# Antibody Fv design against a Delftia nitrile hydratase beta subunit domain protein

The target is a Delftia protein containing a nitrile hydratase beta subunit domain, and the sequence here may be just one domain of it. Its site combines helix residues (H16, V20, W27, M52) with loops that carry K33, Y34, E56 and W62. Nothing here is measured: every structure and every outcome is a prediction.

Target sequence: MPAMPIDPTHPKHTVHQRVVAGFAGHWKAHGDKYPQRFRLPPEELYHLDHVMHKGEHPGTMWGVPLDADPNTRGEMIAIDGTVVSIAPADPAPAA

Starting Fv: VH: EVQLLESGGGVVQPGGSLRLSCAASGFSLFYSMMNWVRQAPGRGLEWVSAIFGVVDKEYYADSVKGRFTISRDNSKNTLYLQMNSLRAEDTAVYYCAKHSYEYSDGKRIIKLDYWGQGTLVTVSS VL: DIVMTQSPLSLPVTPGEPASISCRSSQSLVDDNGQNKLDWYLQKPGQSPQLLIYLASNRLSGVPDRFSGSGSGTDFTLKISRVEAEDVGVYYCMQGLTTKLTFGQGTRLEIK

Backbone model:
């Protein structure tokens, strides 16, 4: 089963979209500068590398390393070392 | 293999409009920062505009703000430059150019290393 | 905007002799990682610009080792140890520190 269904009233929130949102937030907060790295569940990293990047420099995005970490739901390490969550939203409560 | 092919140049009168296209292949334009750079005849290189297509970030040189609009069509993997209120000083060859990204020895490496062949825009009365 | 100033603007050279091109920026090009965001391009006659040197001193793959870049902060130099006929064209420095890229005026290298 997928970890979480797509909310039909929101834009698709693939792992790619969450990573991009991390970059965008970092640019806004840090004067268009880039974060140090991302940490992603291995399954999500595989999906991002395999589907979205199509082999251009696996394990990175825009020169920023993407590390596999089975103990996270998604994190961005900002340029100043601050850890910022990019975890997917929790599933909606049952009825 | 990365390829960039500009088109849409031509002769136009001052005050007119023109839309340039840059067809991209070998990479996803949506996930790339793309640039327009121009070169007036016999002159040097001048950056014009950039877009980071995956986010709403557009950048313009002061000389073109309010007259030029950069955009993209992800389904066609094509970059555009809409040029309005054209002036004689906009006469130039317009190049599209792509950054590439690497991570090596603990450092981000960014290169503006892929350029198209250019398309000529002539603004004359 | 960061202003890039090249000298000389015209550089006639006898084949086999060295050439040196200077580039100065109006502010430091050192980024947060301590790297100098200065690139060098060659535009051969009738061609698009091609990248030669990135981050001040790194040759792009395929660029002959007679090309070398040096400098830091605001002052940068491109050297060609022995100029060959194929090196003819206009050389540009470019700063990549900001999204609004800026280029030097260009240095036209010609065989004397």
């Amino acid at each position: 089963m997928p970890a979480m269904p797509i909310d039909p009233t929101h834009p698709k929130h693939t792992v790619h979209q969450r990573v991009v949102a991390g970059f965008a937030g970092h640019w806004k907060a840090h004067g268009d500068k880039y974060p140090q790295r991302f940490r992603l569940p291995p399954e999500e990293l595989y999906h991002l590398d395999h589907v979205m990047h199509k082999g251009e420099h696996p394990g990175t995005m825009w020169g920023v390393p993407l590390d596999a970490d089975p103990n996270t739901r998604g994190e961005m390490i900002a340029i100043d070392g601050t850890v910022v969550s990019i975890a997917p939203a929790d599933p909606a409560p049952a009825a | 293999e990365v390829q960039l092919l500009e088109s849409g140049g031509g002769v136009v009168q001052p005050g007119g409009s023109l839309r340039l296209s840059c067809a991209a292949s070998g990479f996803s334009l949506f996930y790339s920062m793309m640039n327009w750079v121009r070169q007036a005849p016999g002159r040097g290189l001048e950056w014009v505009s950039a877009i980071f297509g995956v986010v709403d970030k557009e950048y313009y040189a002061d000389s073109v703000k309010g007259r030029f609009t950069i955009s993209r069509d992800n389904s066609k993997n094509t970059l555009y430059l809409q040029m309005n209120s054209l002036r004689a000083e906009d006469t130039a060859v317009y190049y599209c150019a792509k950054h590439s990204y690497e991570y090596s020895d603990g450092k981000r490496i960014i290169k503006l290393d892929y350029w198209g062949q250019g398309t000529l825009v002539t603004v004359s009365s | 905007d960061i202003v890039m100033t090249q000298s000389p603007l015209s550089l006639p050279v006898t084949p086999g002799e060295p050439a040196s091109i200077s580039c100065r920026s109006s502010q430091s090009l050192v980024d947060d990682n301590g790297q100098n965001k200065l690139d060098w391009y060659l535009q051969k006659p009738g061609q698009s610009p091609q990248l030669l040197i990135y981050l001040a001193s790194n040759r792009l793959s395929g660029v002959p080792d007679r090309f070398s870049g040096s400098g830091s902060g605001t002052d940068f130099t491109l050297k060609i140890s022995r100029v060959e006929a194929e090196d003819v064209g206009v050389y540009y420095c470019m700063q990549g520190l900001t999204t609004k890229l800026t280029f030097g005026q260009g240095t036209r290298l010609e065989i004397k």

Numbering runs sequentially along each chain rather than following an antibody scheme. Each trial is made on, and compared with, the best design so far, called the working design.

## Trial 1: heavy-chain Y31V, light-chain D32I

Heavy-chain Y31, in CDR-H1, rests against target H16 and M52 and makes a backbone hydrogen bond with target W62. Light-chain D32, in CDR-L1, touches target I79 and forms a salt bridge with target K33. The variant ranks worse and is dropped. It has no reliable pose, so the loss of the ring and the loss of the charge are both possible causes.

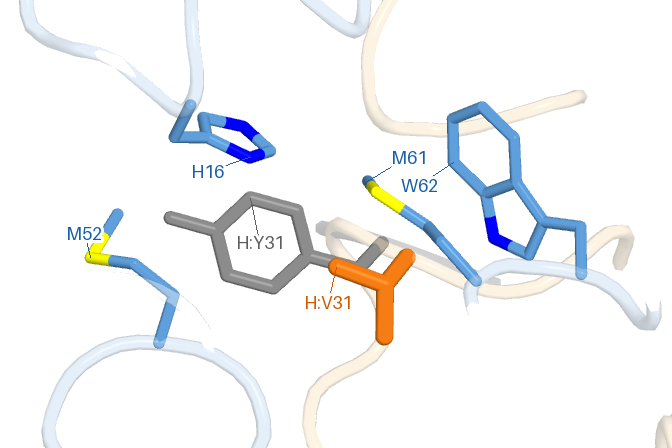
Heavy-chain Y31V laid onto the earlier pose, with the old side chain gray, the new one orange and target H16, M52, M61 and W62 blue. Throughout, dashed lines are the polar contacts of just the one model drawn; the discussion ignores those that don't recur across predictions.

## Trial 2: heavy-chain F52M and Y101F

F52, in CDR-H2, lies against target W27 and W62, while Y101, in CDR-H3, contacts target W62. Predicted binding is improved, and both swaps are kept. The methionine retains both tryptophans and adds target Y34, and F101 stays on W62. Heavy-chain Y31 trades target M52 for M61 and H53, hydrogen bonding to the latter. A flexible methionine may fit among these aromatics better than a rigid ring, though neither swap is tested alone.

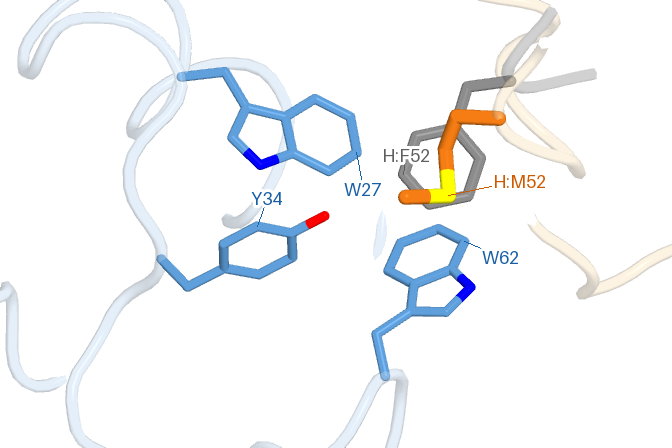
Heavy-chain F52M with target W27, Y34 and W62.

## Trial 3: heavy-chain M52Y, light-chain D32Q

Heavy-chain M52 sits among target W27, Y34 and W62, and light-chain D32 still meets target K33 and I79. The pair brings a large predicted loss and is discarded. No trustworthy pose emerges. Tyrosine may crowd the aromatic cluster, and glutamine cannot form a salt bridge, but their effects are not separable.

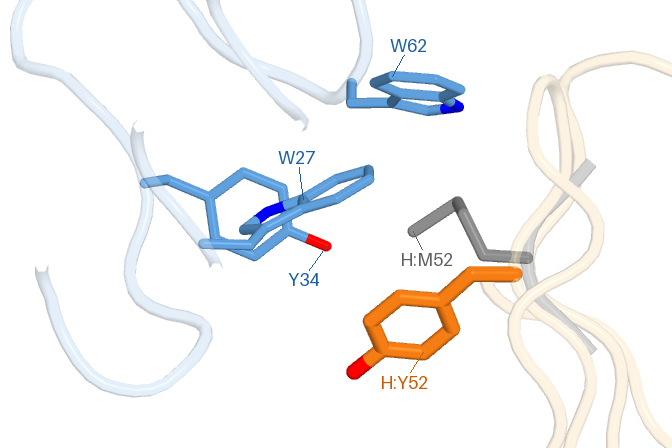
Heavy-chain M52Y laid onto the earlier pose, with target W27, Y34 and W62.

## Trial 4: heavy-chain S28D

S28, in CDR-H1, only grazes target E56. The swap is predicted to be deleterious, so serine stays. Aspartate grazes E56 too, while heavy-chain Y31 loses its hydrogen bonds to target H16 and H53. A carboxylate near a glutamate may be repelled enough to unsettle the loop.

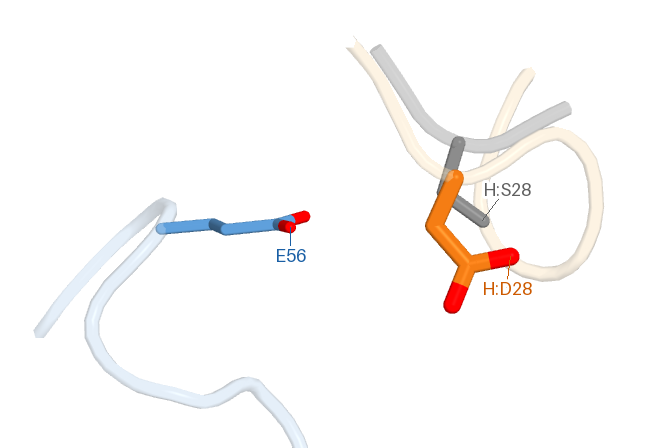
Heavy-chain S28D with target E56.

## Trial 5: heavy-chain S28D and D105G

S28 again starts at the edge of target E56, and D105, in CDR-H3, has no lasting target contact. This variant scores below the working design and is set aside. Neither new residue holds a contact. The same Y31 hydrogen bonds disappear, along with the contact between heavy-chain F30 and target H16. The repeated pattern points toward S28D and leaves the effect of D105G unclear.

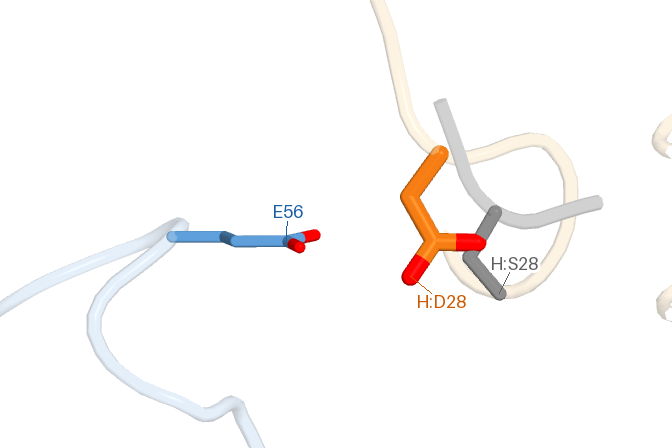
Heavy-chain S28D with target E56.

## Trial 6: heavy-chain F30Y, light-chain N33D

Heavy-chain F30 leans on target H16, whereas light-chain N33 makes no steady contact. Together the swaps give a predicted gain and are carried forward. Y30 only brushes H16, and D33 stays clear of the target. Elsewhere, light-chain D31 gains a salt bridge to target K33, and heavy-chain Y59 meets target D32. Heavy-chain Y31 regains target M52 but loses its hydrogen bond to H53. The benefit may be indirect, perhaps through a more acidic CDR-L1 facing the lysine.

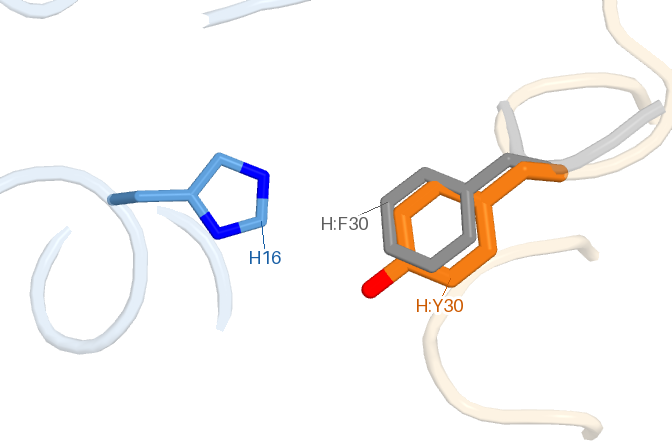
Heavy-chain F30Y with target H16.

## Trial 7: heavy-chain Y31Q, K98R and F101K

Y31 hydrogen bonds to target H16, lies against M52 and M61, and keeps its backbone bond with W62. In CDR-H3, K98 pairs with target E56, and F101 touches target W62. The variant ranks far worse and is rejected. It yields no dependable pose. Replacing interface rings with polar side chains plausibly costs hydrophobic packing, but no single swap can be blamed.

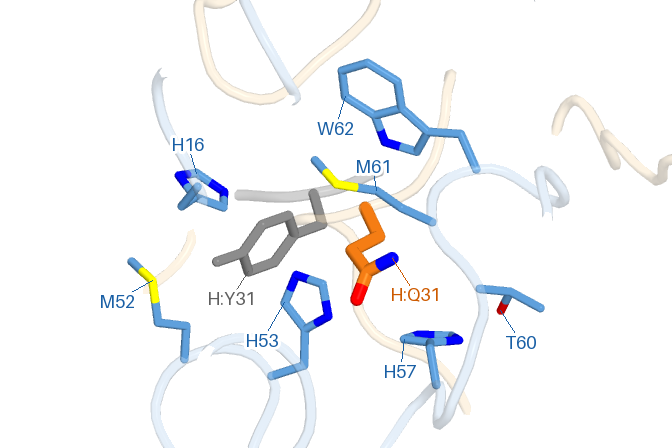
Heavy-chain Y31Q with target H16, M52, H53, H57, T60, M61 and W62.

## Trial 8: heavy-chain I110V

I110, in CDR-H3, has no stable contact with the target. The variant scores above the working design and replaces it. Valine, a methylene smaller, makes no steady contact either, so the contacts do not explain the result.

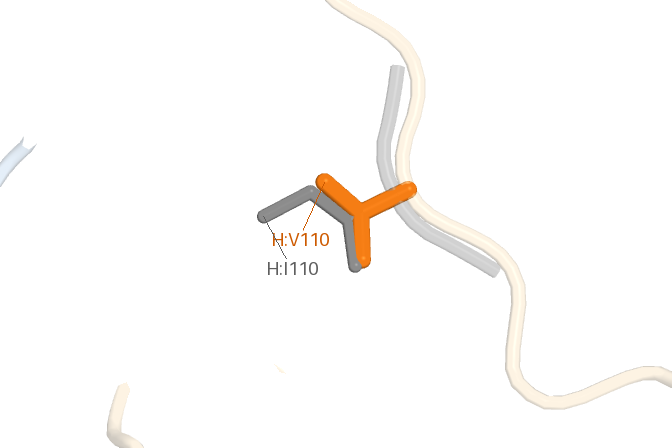
Heavy-chain I110V, with no target residue near enough to draw.

## Trial 9: heavy-chain M34L

M34, in CDR-H1, does not engage the target. Predicted binding is essentially unchanged, and methionine is retained. Leucine also stays off the interface, suggesting that either hydrophobic side chain serves here.

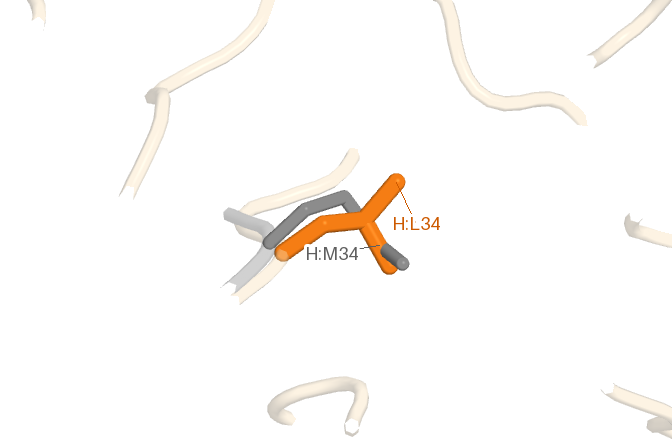
Heavy-chain M34L, with no target residue near enough to draw.

## Trial 10: heavy-chain L29F and S100T, light-chain D32L

Heavy-chain L29 and S100 lack steady target contacts, while light-chain D32 touches target I79 and pairs with K33. The combination ranks better and becomes the working design. F29 and T100 remain out of contact. Light-chain L32 keeps I79 but gives up K33, which gains a backbone hydrogen bond with light-chain L97. Leucine suits an isoleucine neighbor, and light-chain D31 may make the old charge redundant, although the credit cannot be divided among the swaps.

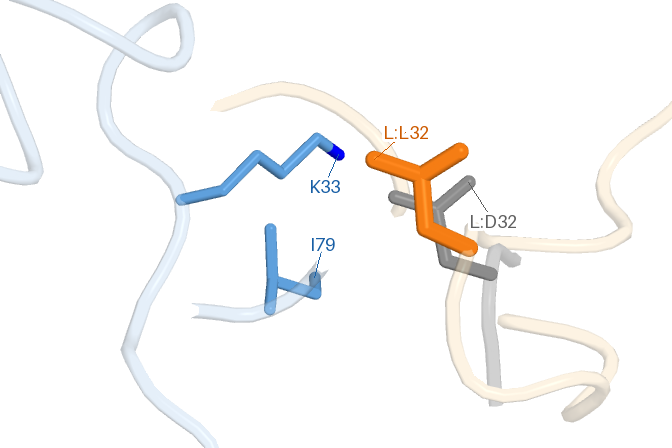
Light-chain D32L with target K33 and I79.

## Trial 11: heavy-chain M52L, G53L and R108V

Heavy-chain M52 contacts target W27, Y34 and W62, and neighboring G53 skims W62. R108, in CDR-H3, lies along target Y34 and G63 and hydrogen bonds to the W62 backbone. Predicted binding is sharply reduced, and none of the swaps is kept. L52 holds the tryptophans but loses Y34, and L53 makes no lasting contact. V108 touches target G63 and V64 but has no side-chain donor for the hydrogen bond. Heavy-chain F101 picks up Y34, apparently without making up for these combined losses.

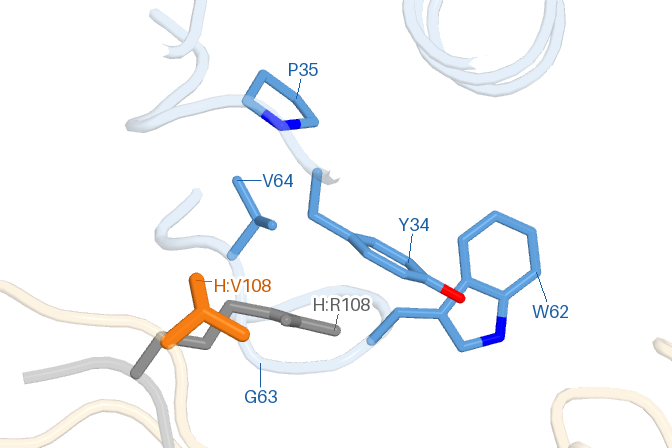
Heavy-chain R108V with target Y34, P35, W62, G63 and V64.

## Trial 12: heavy-chain F101V

F101 rests on target W62. The swap gives a predicted loss, so phenylalanine remains. Valine still reaches W62, but heavy-chain M52 no longer does. Heavy-chain Y59 and light-chain T99 gain hydrogen bonds to target D32, and heavy-chain Y103 meets target G63. A ring at position 101 probably supports the packing around W62, which seems to matter more than these additions.

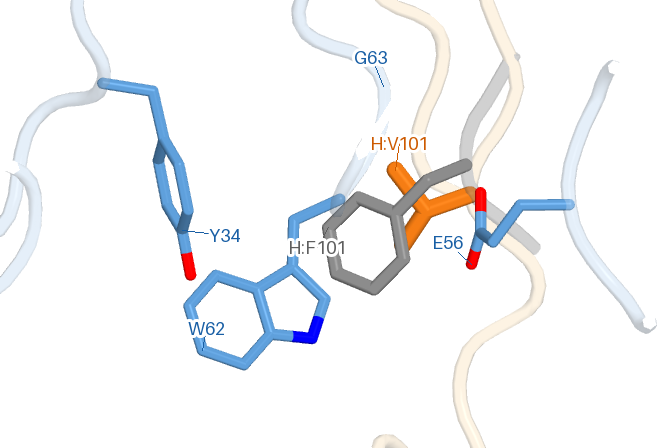
Heavy-chain F101V with target Y34, E56, W62 and G63.

## Trial 13: light-chain L32F

L32 sits against target I79. This variant scores far below the working design and is dropped. Phenylalanine contacts target Q36 instead, and the salt bridge between light-chain D31 and target K33 breaks. Heavy-chain Y31 exchanges its H16 hydrogen bond and M61 contact for H53 and the M52 backbone of the target, while heavy-chain S28 bonds to target E56. The ring is probably too bulky for the space beside I79.

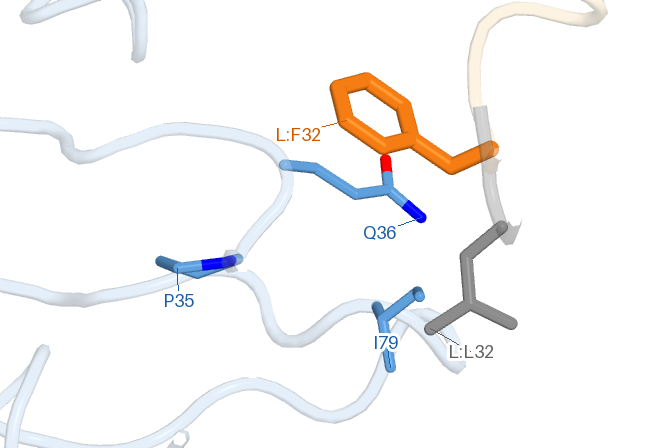
Light-chain L32F with target P35, Q36 and I79, the old binder laid onto the new pose.

## Trial 14: light-chain D31E and L32Y

D31 forms the salt bridge with target K33, and L32 contacts target I79. The pair is predicted to be deleterious and is not adopted. The pose moves, and E31 merely brushes target Y34. Y32 lies on target P35 and Q36, hydrogen bonding to the P35 backbone. Light-chain L97 loses its bond to K33, and heavy-chain Y31 again loses its bond to H16. As in trial 13, a ring leaves I79, which suggests a poor fit, though D31E may also contribute.

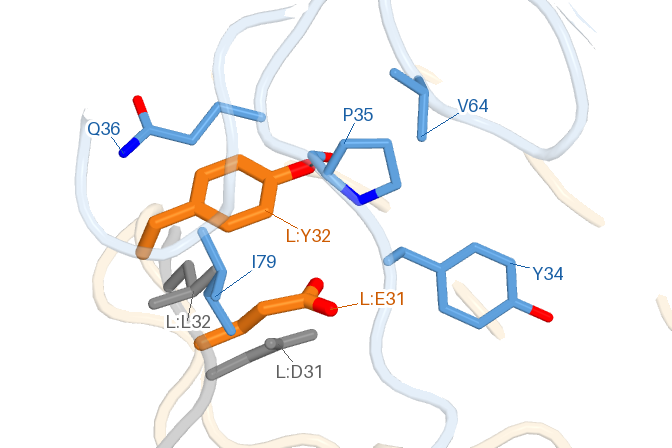
Light-chain D31E and L32Y with target Y34, P35, Q36, V64 and I79, the old binder laid onto the new pose.

## Trial 15: heavy-chain Y59R

Y59, in CDR-H2, lies against target D32. The variant ranks worse, and tyrosine stays. Arginine forms a salt bridge with D32 and touches target W27, but the pose shifts. Heavy-chain V54 moves from target V20 to H16. Heavy-chain Y31 leaves target M61 and its H16 hydrogen bond for H53 and the M52 backbone. The new charge pair apparently does not repay this rearrangement.

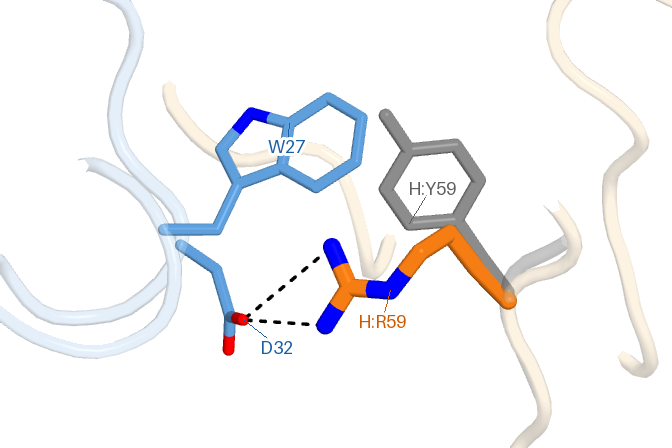
Heavy-chain Y59R with target W27 and D32, the old binder laid onto the new pose.

## The final design

The best design comes from trial 10. It carries heavy-chain L29F, F30Y, F52M, S100T, Y101F and I110V with light-chain D32L and N33D. It ranks far better than the start, and its predicted interface is confident.

Final Fv: VH: EVQLLESGGGVVQPGGSLRLSCAASGFSFYYSMMNWVRQAPGRGLEWVSAIMGVVDKEYYADSVKGRFTISRDNSKNTLYLQMNSLRAEDTAVYYCAKHTFEYSDGKRIVKLDYWGQGTLVTVSS VL: DIVMTQSPLSLPVTPGEPASISCRSSQSLVDLDGQNKLDWYLQKPGQSPQLLIYLASNRLSGVPDRFSGSGSGTDFTLKISRVEAEDVGVYYCMQGLTTKLTFGQGTRLEIK

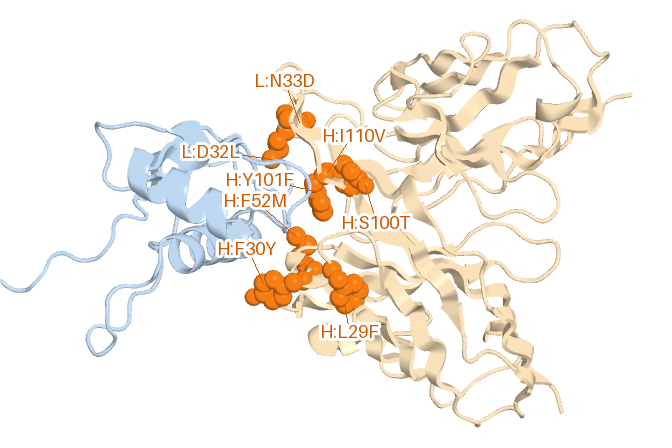
The final complex, with the target pale blue, the binder pale orange and side chains that differ from the start as orange spheres.

## What this target wants

The predictions favor hydrophobic packing around target W62, W27 and Y34. On the heavy chain, that means a flexible M52, an aromatic residue at 101, and V54 and V55 covering target V20 and W27. Heavy-chain Y31 spans target H16, M52 and M61, and R108 hydrogen bonds to the W62 backbone. Both look worth keeping, although they are only ever replaced alongside other residues.

Around this core, the modelled interface pairs heavy-chain K57 with target D32, which Y59 also contacts, and heavy-chain Y103 with target R37 and P65. On the light chain, it favors an acidic D31 at target K33, supported by a backbone bond from L97, and leucine at 32 against target I79.

The predictions argue against rings at light-chain 32 and, on the heavy chain, against aspartate at 28, valine at 101 and arginine at 59. New polar contacts offer little when the established ones are displaced, and loss of the hydrogen bond from heavy-chain Y31 to target H16 is a recurring warning sign.